# Side-chain swaps in a minibinder for GADD45 alpha

The target is growth arrest and DNA damage-inducible protein GADD45 alpha, from Pectinidae.

Target sequence: MTFPEDTESTMPTPNRTSLKLGDAMQTVLASAMLESRVTCGAFECAQQLQNDPDNVVMCVLPVHPIQEDVTIQIQHTLIQAFCWENDIKVIKVDTMKKLSKILTMKFPEDNNNVANTCAVDADFSCVLIRALSPITDPALLQLLEPTDHPIIELPE

Starting binder: QSRRRRRRRRRILIRIIFSIFLYVLKEIKIIRKKPNSDDDEPRRELKELIRRLRRLFKEFKKVMNQ

Here is the predicted structure of the unmutated complex.
């Protein structure tokens, strides 16, 4: 018997890529928040895209519960089209609840009056990430690869 | 050449639609900040803005089908 039984049973499952992408997205969002590079809200994001799209590198759109609201679906379609015309990467994440939890996280050492997080009552249906060239963050570079990412499952 | 003109026209139309979209989003945000949830006037205004948004989407679909 030359086939190692345990090797076959210990092989990683093919589904672990989306969990790794979720950690990358959380890292990118956390870094962008700390550096005040996040824009939240459908209106705020649309305004940023119209006025200054060149600093925007990524648009993050939650799927749930948004796909049940036709009005929000229309907004997402229009925002995506504008992103495509400006070569901005669009990434979908699984739930708005998980996205909002990351974006409203409070840091214990947040220096007093630094507004590094989104307001708890903000609109989390659309999120933009800004970045300055050259991009060096490995997590951001991974997400910006010219591949079709699946819907990214954010960590709890 | 025909493809290039069609792509340029599409880009212009998308920018026009996006400008109107931005205006509608601003008005929706203003209405939702009002505390009168049971008042008929804000509800009617919101319905009209949603109707405009649906009309914009219809125009967008025409542009993308060309």
């Amino acid at each position: 018997m030359t086939f190692p039984e345990d090797t076959e049973s210990t092989m990683p499952t093919p589904n672990r890529t989306s969990l790794k992408l979720g950690d990358a997205m959380q890292t990118v969002l956390a870094s962008a928040m700390l550096e005040s590079r996040v824009t939240c809200g459908a209106f705020e994001c649309a305004q940023q895209l119209q006025n200054d799209p060149d600093n925007v590198v990524m648009c993050v759109l939650p799927v749930h519960p948004i796909q049940e609201d036709v009005t929000i679906q229309i907004q997402h379609t229009l925002i995506q089209a504008f992103c495509w015309e400006n070569d901005i990467k669009v990434i979908k994440v699984d739930t708005m609840k998980k996205l909002s939890k990351i974006l409203t996280m409070k840091f214990p050492e947040d220096n007093n009056n630094v507004a590094n997080t989104c307001a708890v009552d903000a609109d989390f249906s659309c999120v933009l990430i800004r970045a300055l060239s050259p991009i060096t963050d490995p997590a951001l570079l991974q997400l910006l690869e010219p591949t079709d990412h699946p819907i990214i499952e954010l960590p709890e | 050449q025909s493809r290039r003109r069609r792509r340029r026209r599409r880009r212009i139309l998308i920018r026009i639609i996006f400008s109107i979209f931005l205006y509608v989003l601003k008005e929706i945000k203003i209405i939702r900040k009002k505390p009168n949830s049971d008042d008929d006037e804000p509800r009617r205004e919101l319905k009209e803005l949603i109707r405009r948004l649906r009309r914009l989407f219809k125009e967008f679909k025409k542009v993308m089908n060309q």

Every structure and binding outcome here comes from prediction, with nothing measured in a lab.

## Round 1: p.Arg15Lys + p.Phe21Val

Both swaps sit in the binder's first helix, where Arg15 has no lasting target contact and Phe21 rests against the target's Gln75, Leu78 and Ile79. Predicted affinity falls, so the starting binder remains the working design.

Lys15 stays unengaged, and Val21 reaches only Leu78. Valine is probably too short for this patch, although contacts elsewhere shift too.

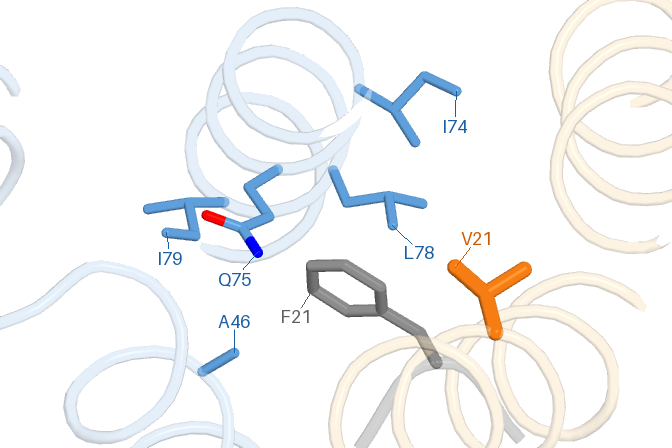
The p.Phe21Val swap near target Gln75, Leu78 and Ile79, with the old side chain gray, the new one orange and target residues blue. Throughout, dashed lines are the polar contacts of just the one model drawn; the text goes by what most predictions agree on, which may be fewer bonds.

## Round 2: p.Phe18Tyr + p.Ile50Leu

Binder Phe18 nestles among target Ala46, Leu49, Gln50, Ile79 and Phe82, while Ile50, on the second helix, grazes target Thr71. The pair is expected to hurt and is dropped.

Leu50 settles against Thr71. Tyr18 hydrogen-bonds to the Ala46 backbone but loses Leu49 and Ile79, suggesting that its hydroxyl draws the ring away from its greasy neighbours.

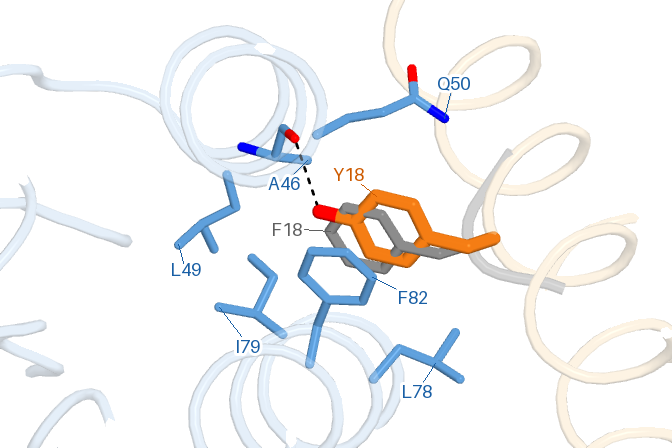
The p.Phe18Tyr swap among target Ala46, Leu49, Gln50, Ile79 and Phe82.

## Round 3: p.Ile14His + p.Phe18Tyr

Binder Ile14 leans on target Glu85, one turn from Phe18 and its largely hydrophobic pocket. Predicted affinity falls steeply.

The variant cannot be placed reliably on the target, so its contacts are unknown. Adding polarity at neighbouring positions may weaken this whole stretch of the helix.

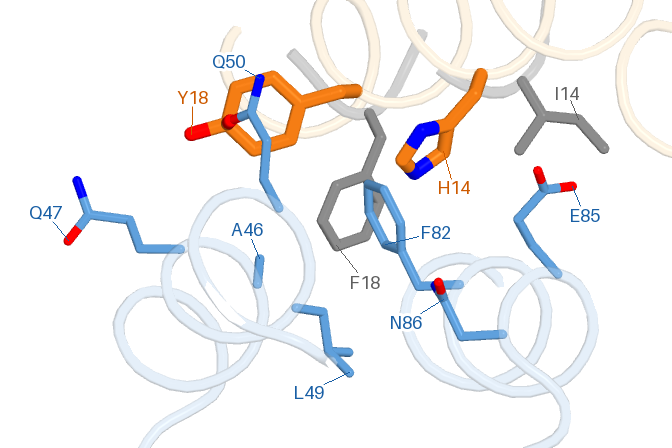
The p.Ile14His and p.Phe18Tyr swaps, with target Ala46, Leu49, Gln50, Phe82 and Glu85.

## Round 4: p.Leu25Ala + p.Lys26Leu

Binder Leu25 touches target Ala42, Phe43 and Gln75, and Lys26 also lies against Phe43. These swaps are expected to hurt badly.

No dependable binding arrangement emerges. Alanine removes most of leucine's hydrophobic surface, a plausible cause, though the change at 26 could contribute.

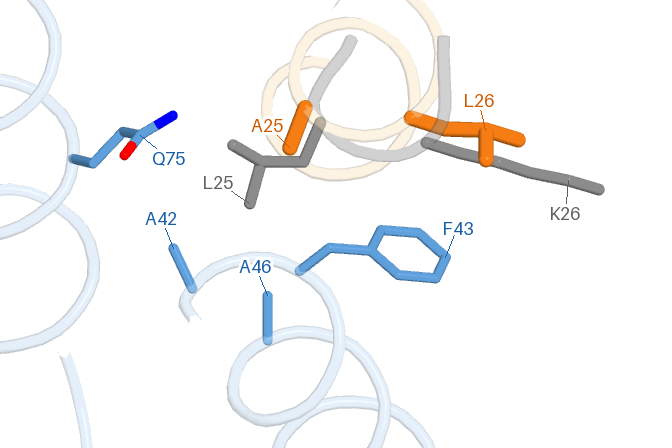
The p.Leu25Ala and p.Lys26Leu swaps beside target Ala42, Phe43 and Gln75.

## Round 5: p.Phe21Leu + p.Phe57Tyr

Binder Phe21 covers target Gln75, Leu78 and Ile79, while Phe57, on the second helix, meets target Ile74 and Thr77. Predicted affinity rises, and this becomes the working design.

Leu21 keeps Gln75 and Leu78. Tyr57 retains its ring contacts, adds Leu78 and hydrogen-bonds to Thr77. Binder Ile17 and Phe18 now reach Leu78 too, and Ile14 reaches target Phe82. A smaller residue at 21 may let the helix sit more snugly, but either swap could account for the gain.

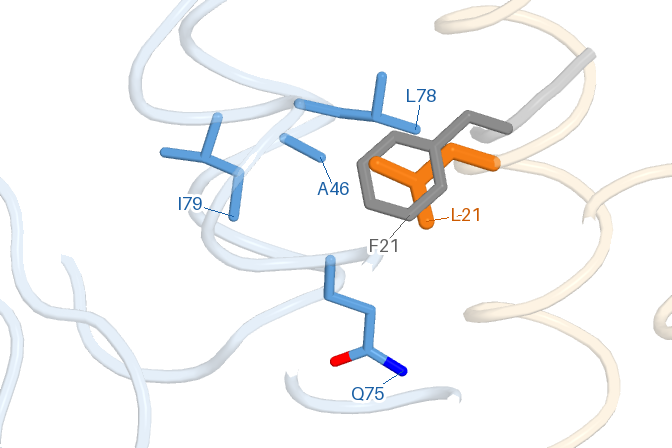
The p.Phe21Leu swap next to target Gln75, Leu78 and Ile79.

## Round 6: p.Leu21Ile + p.Arg32Asn

The binder's new Leu21 contacts target Gln75 and Leu78, whereas Arg32 has no consistent partner. Predicted affinity drops sharply, and Leu21 and Arg32 stay.

The modelled placement is uncertain. Isoleucine, like valine, branches right beside the backbone, a shape that may fit poorly here. An effect from Asn32 cannot be excluded.

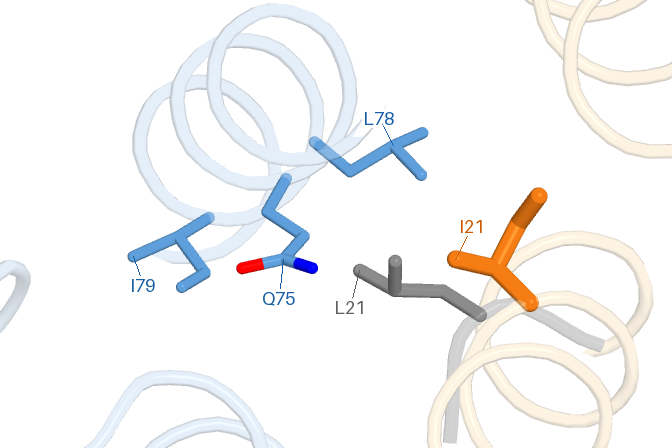
The p.Leu21Ile swap, with target Gln75, Leu78 and Ile79.

## Round 7: p.Phe18Leu + p.Tyr57His

Binder Phe18 fills its pocket, which now includes target Leu78, and Tyr57 lies along target Ile74, Thr77 and Leu78. The combination is expected to hurt considerably.

Leu18 no longer reaches Leu78 or Ile79. His57 loses Leu78 and the hydrogen bond to Thr77, and binder Leu21 slips off target Gln75. Both replacements are smaller, and likely leave too much hydrophobic surface uncovered.

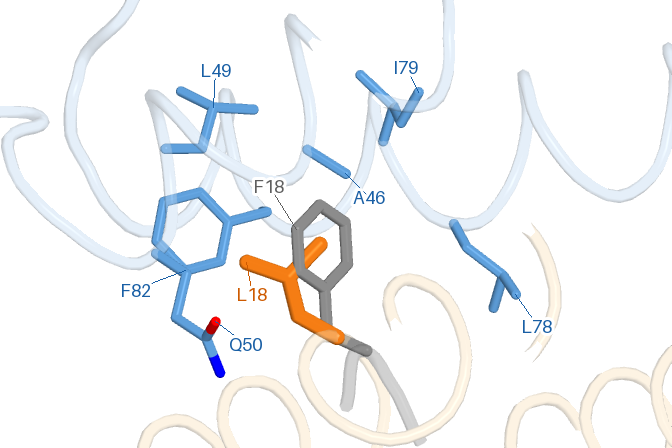
The p.Phe18Leu swap amid target Ala46, Leu49, Leu78, Ile79 and Phe82.

## Round 8: p.Phe18Met + p.Arg32Leu

Binder Phe18 spans from target Ala46, Leu49 and Gln50 across to Leu78, Ile79 and Phe82, while Arg32 holds nothing steadily. There is a large fall in predicted affinity.

Met18 keeps only Ala46, Ile79 and Phe82, and Leu32 finds no partner. Binder Tyr57 also loses its hydrogen bond, and contacts gained elsewhere do not compensate. A slim, flexible chain seems a poor substitute for a broad ring.

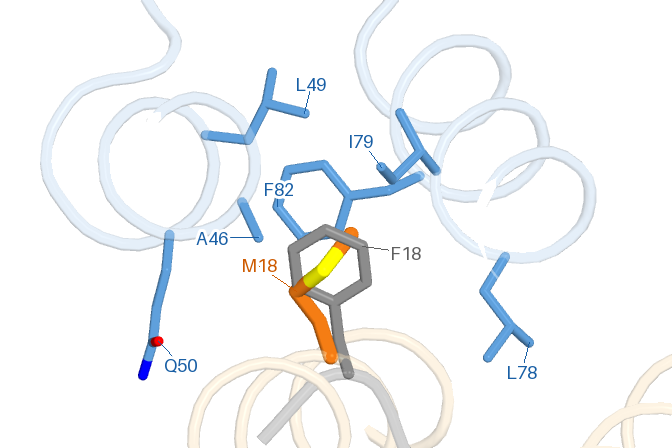
The p.Phe18Met swap, with target Ala46, Leu49, Gln50, Leu78, Ile79 and Phe82.

## Round 9: p.Leu21Val + p.Leu53Met

Binder Leu21 sits against target Gln75 and Leu78, and Leu53, on the second helix, against target Ile74. Predicted affinity falls a long way.

The prediction gives no trustworthy complex. The result echoes the earlier valine and isoleucine at 21, although Met53 may share responsibility.

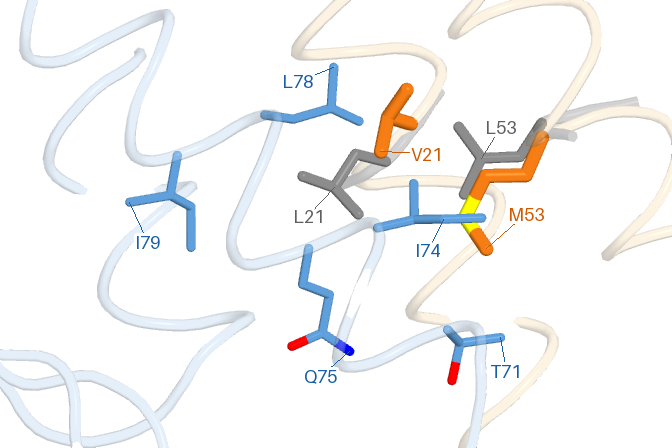
The p.Leu21Val and p.Leu53Met swaps near target Ile74, Gln75 and Leu78.

## Round 10: p.Leu22Ser + p.Leu25Tyr

Binder Leu22 touches target Phe43, Ala46 and Gln47, beside Leu25 on target Ala42, Phe43 and Gln75. These changes are expected to hurt severely.

With the binder's position unresolved, the cause is a guess: serine strips away hydrophobic surface, while tyrosine may be too bulky for leucine's space.

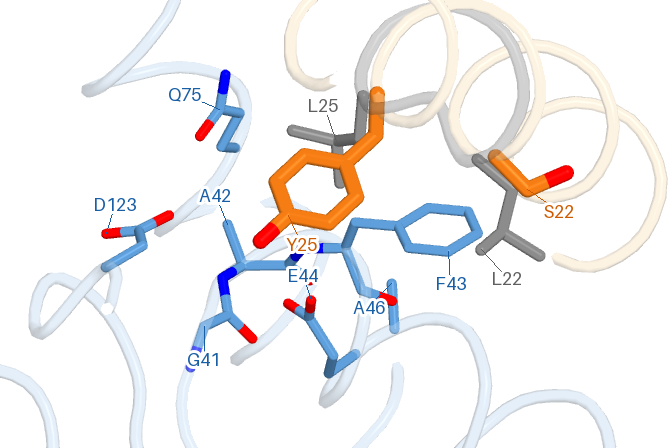
The p.Leu22Ser and p.Leu25Tyr swaps, overlaid on the earlier design's pose, near target Ala42, Phe43, Ala46 and Gln75.

## Round 11: p.Ser19Ala + p.Lys26Arg

Binder Ser19 hydrogen-bonds to target Gln50, and Lys26 lies on target Phe43. The pair is expected to help, and both swaps join the working design.

Ala19 only brushes Gln50, Arg26 keeps Phe43, and binder Phe60 loses target Ala81. These contacts do not explain the gain. Alanine's preference for helices could matter, as could arginine's flat, charged tip beside an aromatic ring.

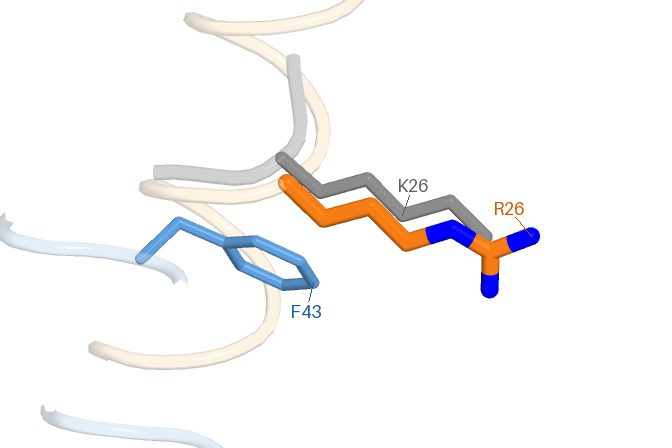
The p.Lys26Arg swap beside target Phe43.

## Round 12: p.Leu25Val + p.Ile28His

Binder Leu25 contacts target Ala42, Phe43 and Gln75, and Ile28 just skims Gln75. Predicted affinity falls heavily.

No convincing placement is found. Alanine, tyrosine and valine at 25 have all accompanied large losses, suggesting a site that suits leucine's size and shape, though each came with another swap.

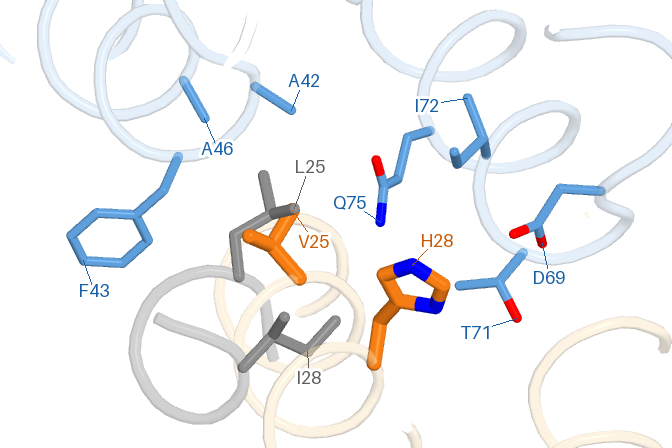
The p.Leu25Val and p.Ile28His swaps, with target Ala42, Phe43, Thr71 and Gln75.

## Round 13: p.Phe18Tyr + p.Lys29Asn

Binder Phe18 occupies its pocket, while Lys29 touches target Phe43 and forms a salt bridge with target Glu44. Together the swaps are expected to hurt greatly.

The complex is too uncertain to inspect. Neutral asparagine cannot form that salt bridge, which probably compounds the cost of a hydroxyl in the pocket.

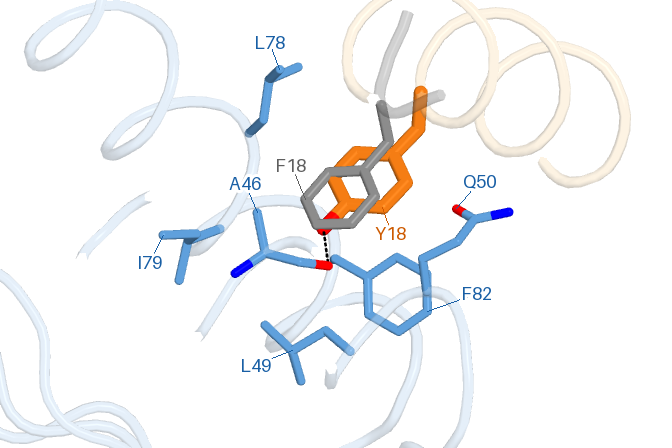
The p.Phe18Tyr swap surrounded by target Ala46, Leu49, Leu78, Ile79 and Phe82.

## Round 14: p.Leu22Val + p.Phe60Tyr

Binder Leu22 meets target Phe43, Ala46, Gln47 and Gln50, and Phe60, on the second helix, meets target Leu78. Predicted affinity rises, and the working design takes both swaps.

Val22 preserves leucine's contacts, so a compact hydrophobic group appears sufficient. Tyr60 rests on target Ala81 instead of Leu78. Binder Tyr57 loses its hydrogen bond to target Thr77, so that bond seems dispensable. The contacts offer no clear reason for the improvement.

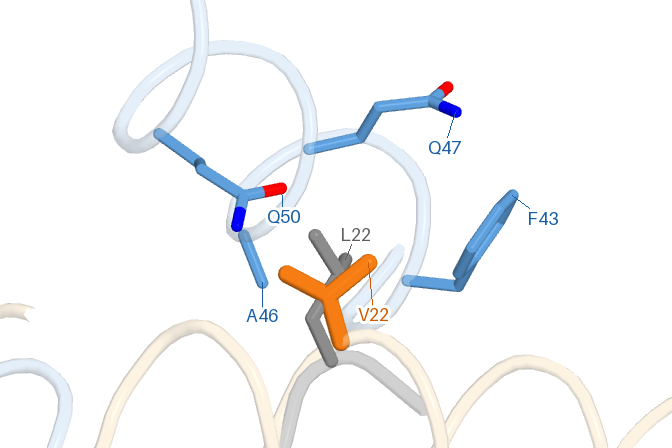
The p.Leu22Val swap against target Phe43, Ala46, Gln47 and Gln50.

## Round 15: p.Phe18Gln + p.Tyr57Phe

Binder Phe18 still fills its pocket, and Tyr57 now touches only target Thr77. A steep fall in predicted affinity follows.

The variant has no reliable docking position. Phe57 was compatible with a defined interface in the starting binder, so the likelier cause is polar glutamine in hydrophobic surroundings.

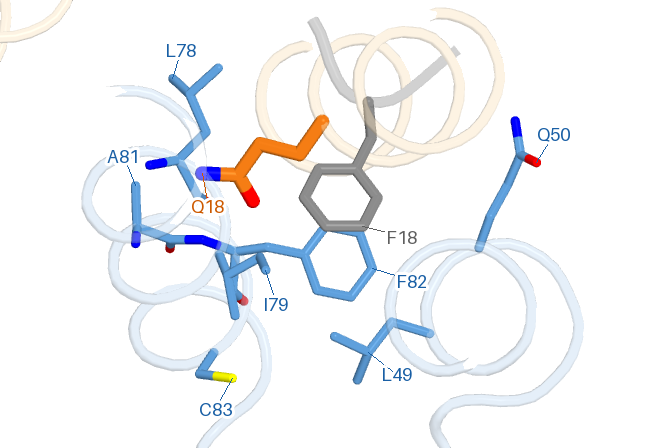
The p.Phe18Gln swap, overlaid on the earlier design's pose, near target Leu49, Leu78, Ile79 and Phe82.

## Round 16: p.Lys29Glu + p.Tyr60Lys

Binder Lys29 pairs with target Glu44, and Tyr60 rests on target Ala81. The swaps are expected to hurt substantially, and neither is kept.

Glu29 puts a negative charge close to Glu44, likely turning attraction into repulsion, and Lys60 makes no lasting contact. Binder Lys47 now meets target Thr71, and binder Ile50 and Arg51 meet target Ile74, hinting that the second helix has shifted.

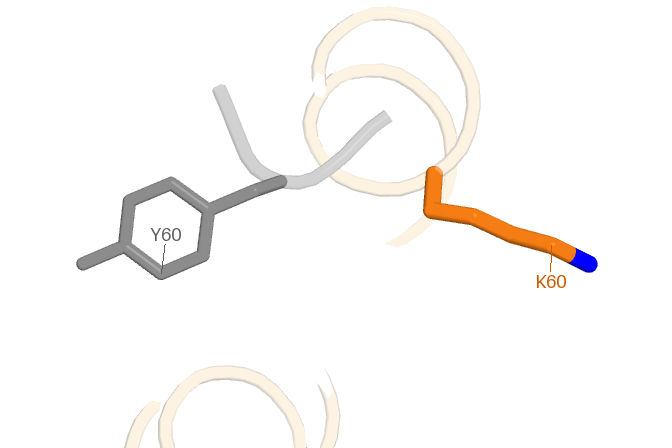
The p.Tyr60Lys swap, with the old binder overlaid on the new pose and no target residue near enough to draw.

## The resulting design

The best design comes from round 14 and carries p.Ser19Ala + p.Phe21Leu + p.Leu22Val + p.Lys26Arg + p.Phe57Tyr + p.Phe60Tyr. Its predicted affinity is far above the starting binder's, and its interface is modelled with confidence.

Final binder: QSRRRRRRRRRILIRIIFAILVYVLREIKIIRKKPNSDDDEPRRELKELIRRLRRLYKEYKKVMNQ

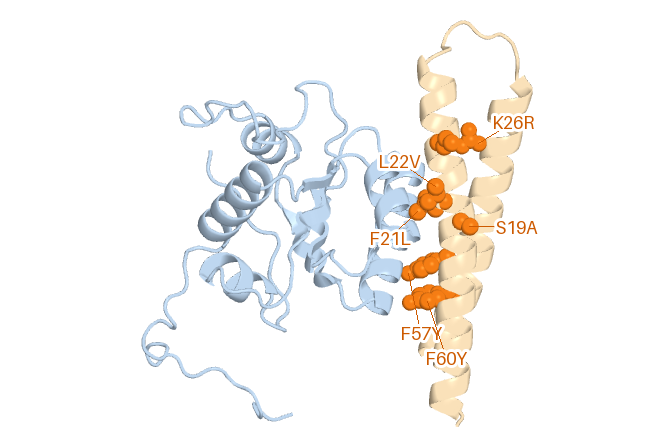
The whole final complex, with the target pale blue, the binder pale orange and side chains that differ from the start as orange spheres.

## What this target wants from a binder

The predictions favor a hydrophobic stripe along the binder's first helix, centred on Phe18 in the pocket formed by target Ala46, Leu49, Gln50, Leu78, Ile79 and Phe82. Around it, they favor Leu21 against target Leu78, a compact Val22 near target Phe43 and Ala46, and Leu25 against target Ala42, Phe43 and Gln75. Binder Ile14 and Ile17 extend the stripe.

At its edges, the favored design sets positive charges against the target's negative ones: binder Arg11 with Glu85, and binder Lys29 with Glu44. Binder Arg26 lies on target Phe43, and alanine suffices at 19. On the second helix, Tyr57 and Tyr60 cover target Thr77 and Ala81.

The predictions argue against tyrosine, leucine, methionine or glutamine at 18, valine or isoleucine at 21, and smaller or bulkier residues at 25. They also discourage serine at 22, losing the positive charge at 29, histidine at 57 and lysine at 60. Because every swap came with a partner, the patterns that recur across rounds, especially at 18, 21 and 25, deserve the most weight.